The target is an HTH crp-type domain-containing protein from Pseudomonadota. Its binding site is a patch of strands bordered by loops and helical residues, and the binder is a nanobody.

Target sequence: MTSTITSLPGKNQLLAAMASAEWQQLEPDLMWEELRAGAVLHQVGTEVRHVYFPATATVSLVSSLEDGASSEVAVVGNEGMVGVCAFMGDTTALCEAIVQRPGMAYRMSTQAVLHHTRRSPAFMQKLLSYTQALFTHMAQSSACNRHHALDQQLCRWLLQHLDRQDSADMQITQERIASLLGVRREGVTNGALKLQKAGVIDYHRGHISILDREALESRTCECYSVVRRAYDKLACDHGISRHHPYRDIGHGQPALAGARRLLTA

Starting nanobody: QWQLVESGGGLVQAGGSLRLSCTASGFTVRDNVMGWYRQTAGNEREWVAFILKDGTTQYADSVKGRFTISRDNAKNTVYLQMNSLKPEDTAVYYCATFDKRKGNGFSWGQGTPVTVSS

Structure prediction before any mutation:
């Protein structure tokens, strides 16, 4: 048995935030697992039997309509967990959870999640704090998808996924991005072309390289910053260093409208 | 028995390069997630890189852009090419694979020391 956290590639931030004694209680119920691209971890309408704490993998949470139209409501990386419904009363999956970027994760059975959340208020509190950030993410995605231009949505999407991976390269088709944004493929093609002509990305069949992250940040809407700040606050409250620096050099404050609404008292 | 043998460590000046090798026996590198970790005295082992079964590579932020993990399935060997080395890269480097027989554990090599001098 290895009892050291060094066996966790890229460490999941929720699990890393646990005190040493709490980690010792959780570790025997965690199973190391390779998540393959395109794997479906949860299907809508089925019982969630396992939750996942990504280390290097990224998982898209997708809401689908009866006619097959869909939208990504959130993306989960090492800042969070897949399967928050497991401890919230109804274990039936409300979203499809699809592995977007392959990698490693810890897996825990729903039964073990329920045991540990009842045993440990500290564990439950950390999962609930993450769930609150996830709620902000999903709520902001709803507003952004409804009210913001597709070019802004595309930049937000790219930044949110880039924040959850160790490379500036993504293996994804424009058709897949369109499905995740819930828009027509032609719109994504046009938006990607604009970014490529501006030197922001380089796109080849099924492969996107981010060349200028700061340009993506200037081209997106406020929604990226609102969501990013929610996760940065979560990481800060847990004593975790930020994964990707948000460059605020000489640009002033992040989107004040979003921060203003959150800070009203 | 699963065995991992690292080689290629040594002393190098900052800015230099080094290539580590890890030869596996008892299992095939193609069928397993392979990785590199490193450890300084008194600290936990730190993840450096993975190569997944499908060939996808992943890196810790501290080494991204400088290190490259690769494998040669015919030689059953995994490599770590380390470029632009810094004094902070000084550590004992371990080859690892996830070993389901050990629950949440890894099978480790004995390690190969790397020293980067100023």
């Amino acid at each position: 048995m290895t009892s050291t956290i060094t066996s966790l590639p890229g460490k999941n931030q929720l699990l890393a935030a646990m005190a040493s004694a709490e980690w010792q209680q959780l570790e025997p119920d965690l199973m190391w697992e390779e998540l393959r691209a395109g794997a479906v971890l949860h299907q809508v309408g089925t019982e969630v039997r396992h939750v996942y704490f990504p280390a290097t993998a990224t998982v898209s949470l997708v809401s689908s309509l009866e006619d097959g139209a869909s939208s990504e409501v959130a993306v989960v990386g090492n800042e969070g967990m897949v399967g928050v419904c497991a401890f919230m009363g109804d274990t039936t999956a409300l979203c499809e959870a699809i592995v977007q970027r392959p990698g490693m994760a810890y897996r825990m059975s729903t039964q073990a999640v329920l045991h540990h959340t009842r045993r440990s208020p500290a564990f439950m509190q950390k999962l609930l704090s993450y769930t609150q950030a996830l709620f902000t993410h999903m709520a902001q995605s709803s507003a952004c998808n409804r009210h913001h231009a597709l070019d802004q949505q595309l930049c937000r999407w790219l930044l949110q996924h880039l924040d959850r991976q160790d490379s500036a390269d993504m293996q994804i088709t424009q058709e897949r991005i369109a499905s995740l944004l819930g828009v027509r493929r032609e719109g994504v093609t046009n938006g990607a072309l604009k970014l490529q002509k501006a030197g922001v990305i380089d796109y080849h069949r099924g492969h996107i390289s981010i060349l200028d992250r700061e340009a993506l940040e200037s081209r997106t809407c406020e929604c990226y910053s609102v969501v990013r700040r929610a996760y940065d606050k979560l990481a800060c409250d847990h004593g975790i260093s930020r994964h990707h620096p948000y460059r605020d050099i000489g640009h002033g404050q992040p989107a004040l409208a979003g921060a203003r609404r959150l800070l009203t008292a | 028995q699963w065995q991992l043998v690292e080689s290629g460590g040594g002393l190098v000046q900052a800015g230099g390069s080094l290539r580590l090798s890890c030869t596996a026996s008892g299992f095939t590198v193609r069928d397993n997630v392979m990785g590199w970790y490193r450890q300084t005295a008194g600290n936990e082992r730190e993840w450096v890189a993975f190569i997944l079964k499908d060939g996808t590579t992943q890196y810790a932020d501290s080494v991204k852009g400088r290190f490259t993990i690769s494998r040669d399935n015919a030689k059953n060997t995994v490599y770590l090419q380390m470029n632009s080395l810094k004094p902070e890269d000084t550590a004992v480097y371990y080859c690892a694979t996830f070993d389901k027989r050990k629950g949440n554990g890894f099978s480790w090599g004995q390690g190969t020391p790397v020293t980067v001098s100023s």

All structures and outcomes here are computed, and none has been checked by experiment. Numbering is sequential along each chain and follows no antibody scheme.

Initially, binder F50, F98 and F106 gather around target W32, while binder L52 rests against target P102 and G103. Each mutant is made from and compared with the parent sequence, the best design so far, which changes only where stated.

## Position 58

Where does Q58->Y stand relative to the parent sequence? Behind it in predicted binding. This CDR2 glutamine hydrogen-bonds to target T56 and the backbone of target P102. Tyrosine may fit less well, but the mutant has no reliable pose to show why.

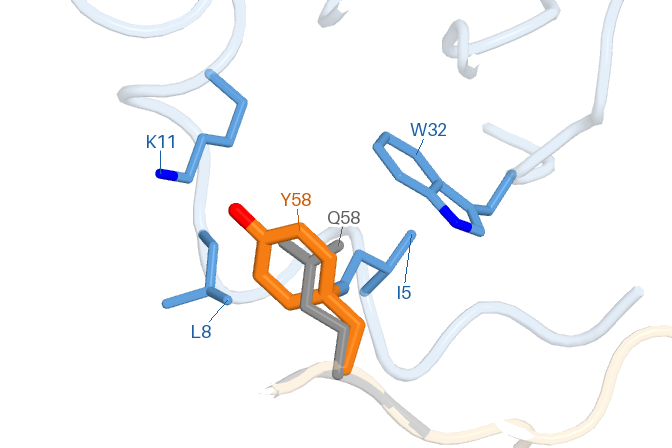
Q58->Y, with the old binder overlaid on the new pose, shows the old side chain in gray, the new in orange and target I5, L8, K11 and W32 in blue. Each close-up shows one of several predicted models, with close polar atoms joined by dashes; the text goes by what most predictions agree on, which may be fewer bonds.

## Position 54

What does D54->I do to the interaction? It is predicted to loosen it. The CDR2 aspartate has no stable target contact and the mutant cannot be placed confidently, so contacts leave this unexplained.

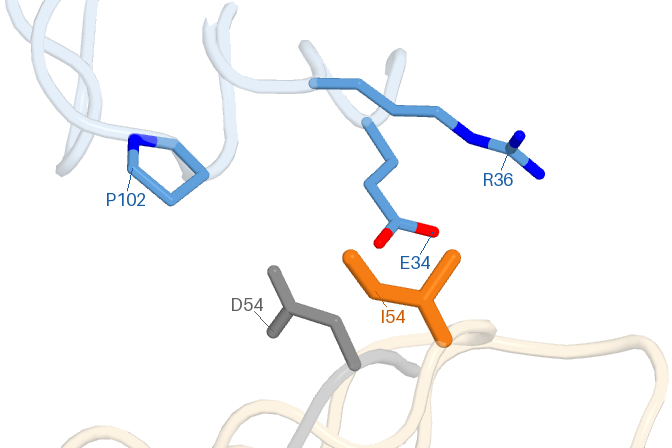
D54->I with target E34, R36 and P102.

## Position 53

Is K53->T predicted to bind more strongly? Yes, much more strongly, and it becomes the parent sequence. Threonine gives up a salt bridge to target E34 but keeps the packing and backbone hydrogen bond there, adding hydrogen bonds to target E34 and R36. The pose shifts, bringing binder L52 against target M104. A small neutral hydroxyl probably suits these opposite charges better than lysine does.

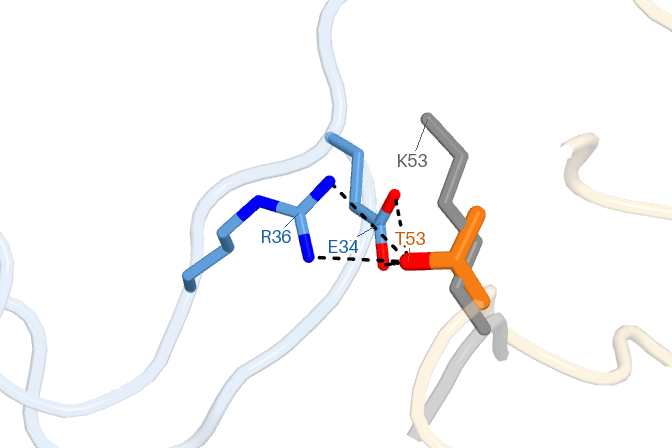
K53->T with target E34 and R36.

## Positions 58 and 106

How do Q58->Y and F106->Q change affinity? They are expected to lower it. Tyrosine lies against target T56, R101 and G103 but loses the hydrogen bond to T56. In CDR3, glutamine abandons packing with target W32 and backbone bonds to target S3 and T4. The pose shifts, and either substitution could be responsible.

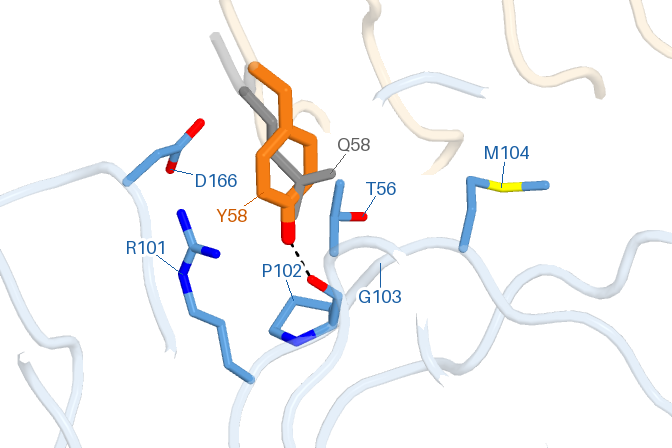
Q58->Y with target T56, R101, P102 and G103.

## Position 104

Where does N104->W stand against the parent sequence? Far behind in modelled binding. Tryptophan keeps this CDR3 position's contact with target M31 and adds target W32, but the pose moves and binder W47 leaves target K11. Accommodating the large ring may cost more than its packing returns.

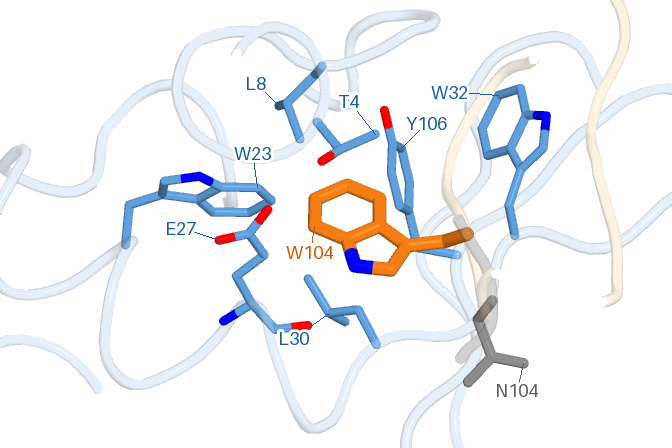
N104->W with target E27, L30 and W32.

## Positions 33 and 105

What do V33->Y and G105->N do to the interaction? They loosen it in the prediction. In CDR1, tyrosine trades valine's contact with target E34 for packing and a hydrogen bond with target W32. Asparagine loses glycine's faint touch on target I5 and finds no steady partner. These contacts do not clearly explain the decline.

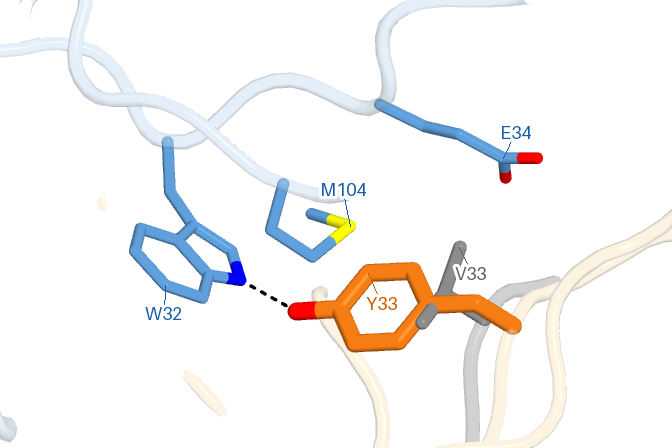
V33->Y with target W32, E34 and M104.

## Positions 105 and 106

Is the mutant with G105->K and F106->M predicted to bind more strongly? Yes, and both substitutions enter the parent sequence. Where glycine only grazes target I5, lysine forms a salt bridge with target E27, hydrogen-bonds to the target backbone at E27 and L30, and lies against target M31. Methionine keeps contact with target W32, although the backbone bonds to target S3 and T4 disappear. Lysine's reach and charge plausibly help, but neither substitution is tested alone.

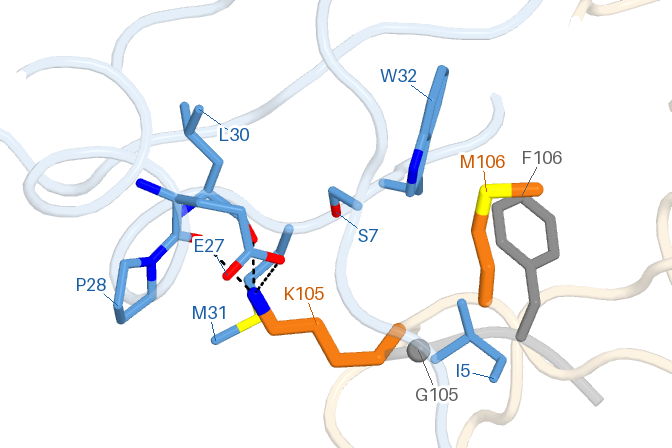
G105->K and F106->M with target E27, L30, M31 and W32.

## Position 59

How does Y59->H change affinity? Predicted affinity stays about the same, so tyrosine remains. A backbone hydrogen bond to target D166 fades to a slight touch, suggesting that it contributes little.

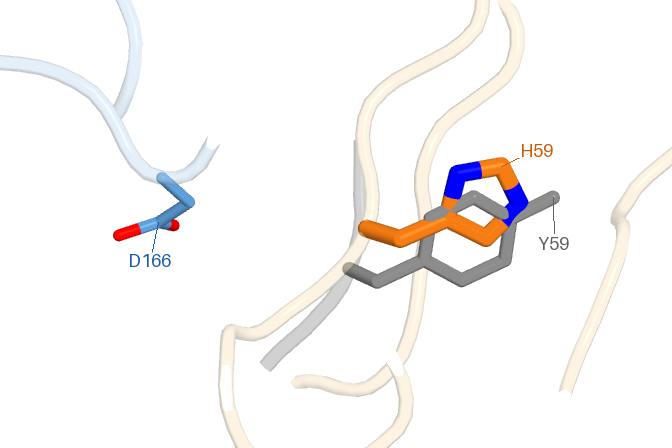
Y59->H with target D166.

## Positions 53 and 103

Where do T53->K and G103->F leave the design? Far behind the parent sequence in predicted binding. Lysine exchanges threonine's side-chain hydrogen bond to target E34 for a salt bridge, but brings positive charge near target R36. Binder K105 also loses its salt bridge. Phenylalanine, like glycine, merely brushes target M31. Repulsion is a plausible cause, consistent with K53->T alone.

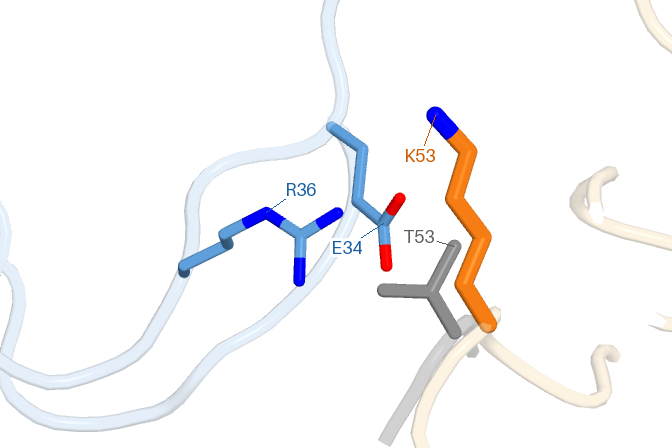
T53->K with target E34 and R36.

## Positions 58 and 106 again

What do Q58->K and M106->Y do to the interaction? They are predicted to loosen it greatly. The original glutamine bonds to target T56 and P102, and the methionine meets target W32. Without a trustworthy mutant pose, neither loss can be singled out.

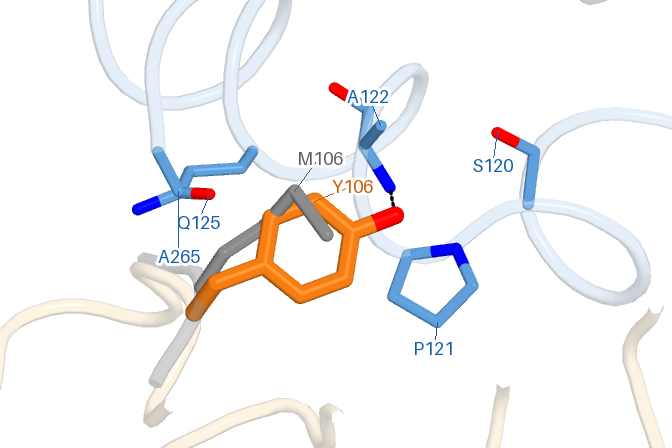
M106->Y, with the old binder overlaid on the new pose, and target S120, P121, A122 and Q125.

## Position 52

Is L52->Y predicted to bind more strongly? No, far more weakly. Leucine nestles against target P102, G103 and M104, whereas the mutant finds no convincing pose. This largely nonpolar patch may be ill suited to a bulky ring bearing a hydroxyl.

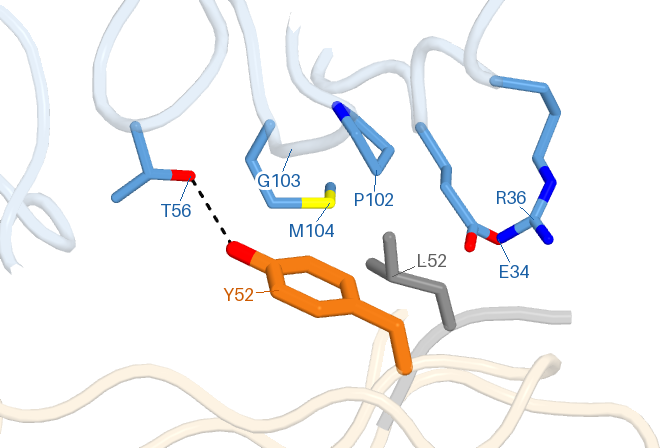
L52->Y with target P102, G103 and M104.

## Positions 53 and 58

How do T53->S and Q58->N change affinity? They lower predicted affinity sharply. Serine hydrogen-bonds to target E34 and R36 but, lacking threonine's methyl group, loses packing with E34. The shorter asparagine holds target T56 yet misses the backbone of target P102. Binder M106 also leaves target W32. Either shortening could matter.

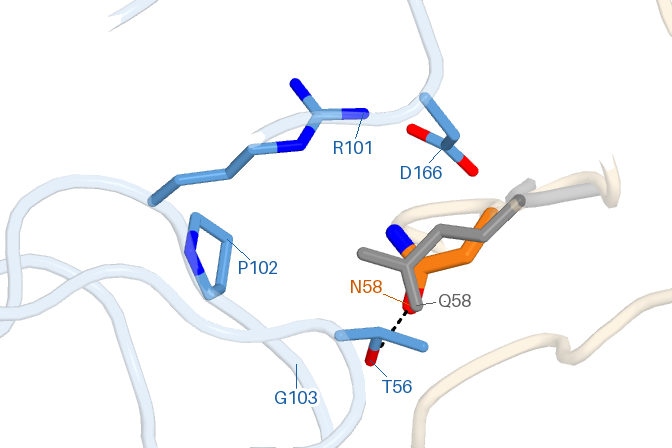
Q58->N with target T56 and P102.

## Positions 98 and 102

Where do F98->V and K102->R leave the design? Ahead in predicted binding, making this the parent sequence. Valine keeps contact with target W32 and gives up target M104. Arginine skims target T4 and I5, where lysine skims target T2. Binder K105 gains a hydrogen bond to the backbone of target P28, so the pair may let CDR3 settle better.

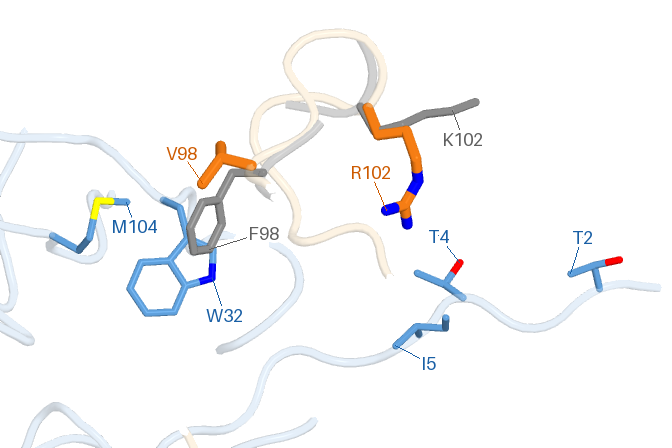
F98->V and K102->R with target T2, T4, I5, W32 and M104.

## Histidine at 52

What does L52->H do to the interaction? It loosens the modelled interaction greatly. Leucine's packing with target P102, G103 and M104 gives way to an uncertain pose, suggesting that this polar ring also mismatches the patch.

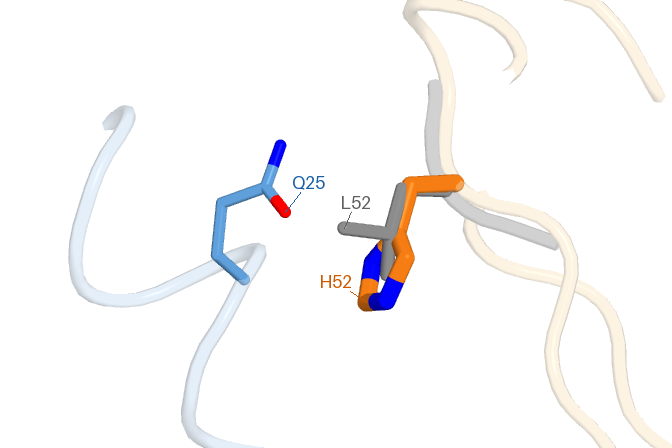
L52->H, with the old binder overlaid on the new pose, and target Q25.

## Positions 98 and 104

Is the mutant with V98->P and N104->S predicted to bind more strongly? No, more weakly. Proline retains target W32 and adds target M104, while serine leaves target M31 and bonds to target E27 and L30. However, the pose shifts, binder K105 loses its bonds to the target backbone at E27 and P28, and binder R45 leaves target L8. Those losses may outweigh the gains.

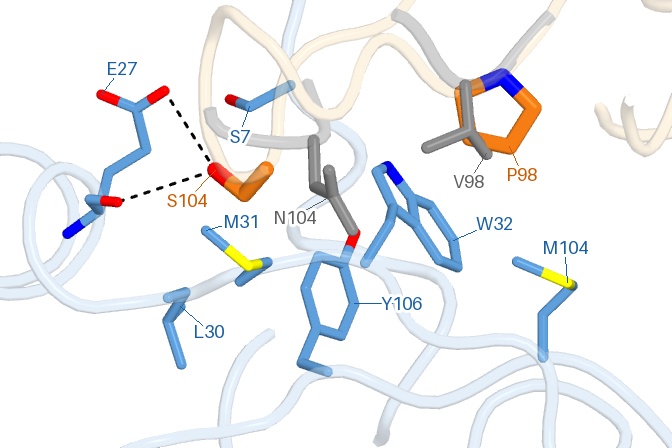
V98->P and N104->S, with the old binder overlaid on the new pose, and target E27, L30, W32 and M104.

## Position 56

How does binder T56->I change affinity? It is expected to leave it about unchanged, and threonine stays. Isoleucine reaches target P102 where threonine has no steady contact, but binder D54 approaches the similarly charged target E34, perhaps cancelling the benefit.

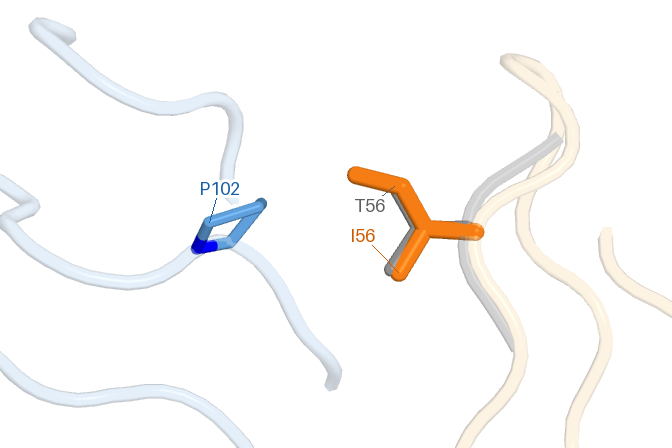
Binder T56->I with target P102.

## Tyrosine at 52

Where does L52->Y stand against the updated parent sequence? Far behind in predicted binding. This time tyrosine has a pose, retaining target G103 and M104, meeting target E34 and hydrogen-bonding to target T56. It loses target P102, however, and binder R45 leaves target L8. Leucine's fit seems to matter more than added contacts.

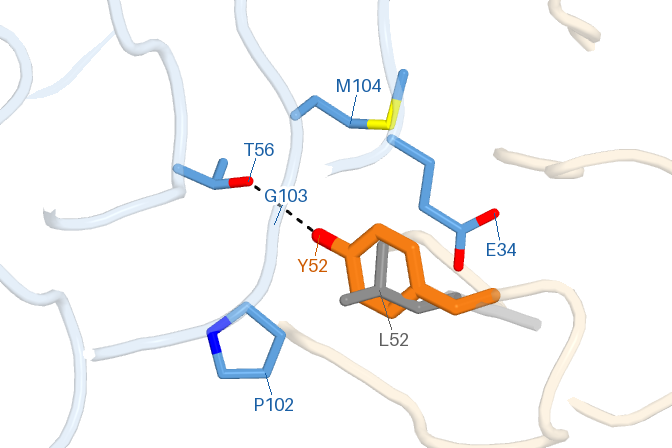
L52->Y with target E34, T56, P102, G103 and M104.

## What this target wants

The best design carries K53->T, F98->V, K102->R, G105->K and F106->M. It has a confidently modelled interface and is predicted to bind far better than the start.

Its sequence: QWQLVESGGGLVQAGGSLRLSCTASGFTVRDNVMGWYRQTAGNEREWVAFILTDGTTQYADSVKGRFTISRDNAKNTVYLQMNSLKPEDTAVYYCATVDKRRGNKMSWGQGTPVTVSS

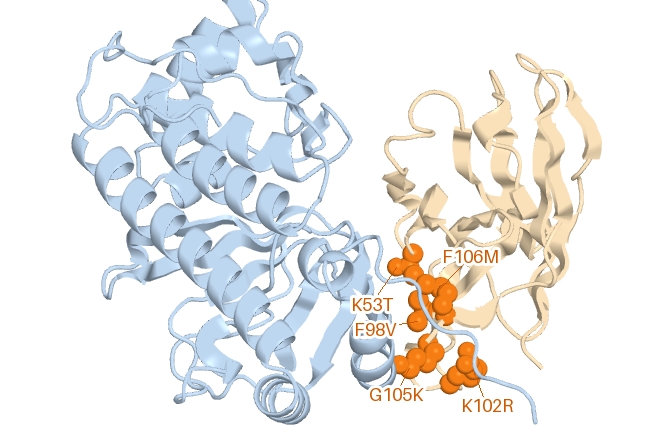
The final complex shows the target in pale blue, the binder in pale orange and side chains differing from the start as orange spheres.

In binder CDR2, the predictions favor aliphatic leucine at 52 against target P102, G103 and M104, and small, neutral threonine at 53 beside target E34 and R36. At 58 they favor glutamine, whose amide reaches both target T56 and the backbone of target P102.

In CDR3, they favor nonpolar V98 and M106 around target W32, compact N104 bonding to that residue's backbone, and positively charged K105 beside target E27. Much of this support comes from paired substitutions, so individual roles are less certain.

The predictions argue against tyrosine or histidine at binder position 52, lysine at 53, tyrosine at 58 and tryptophan at 104, and against gaining contacts at the expense of a good existing fit.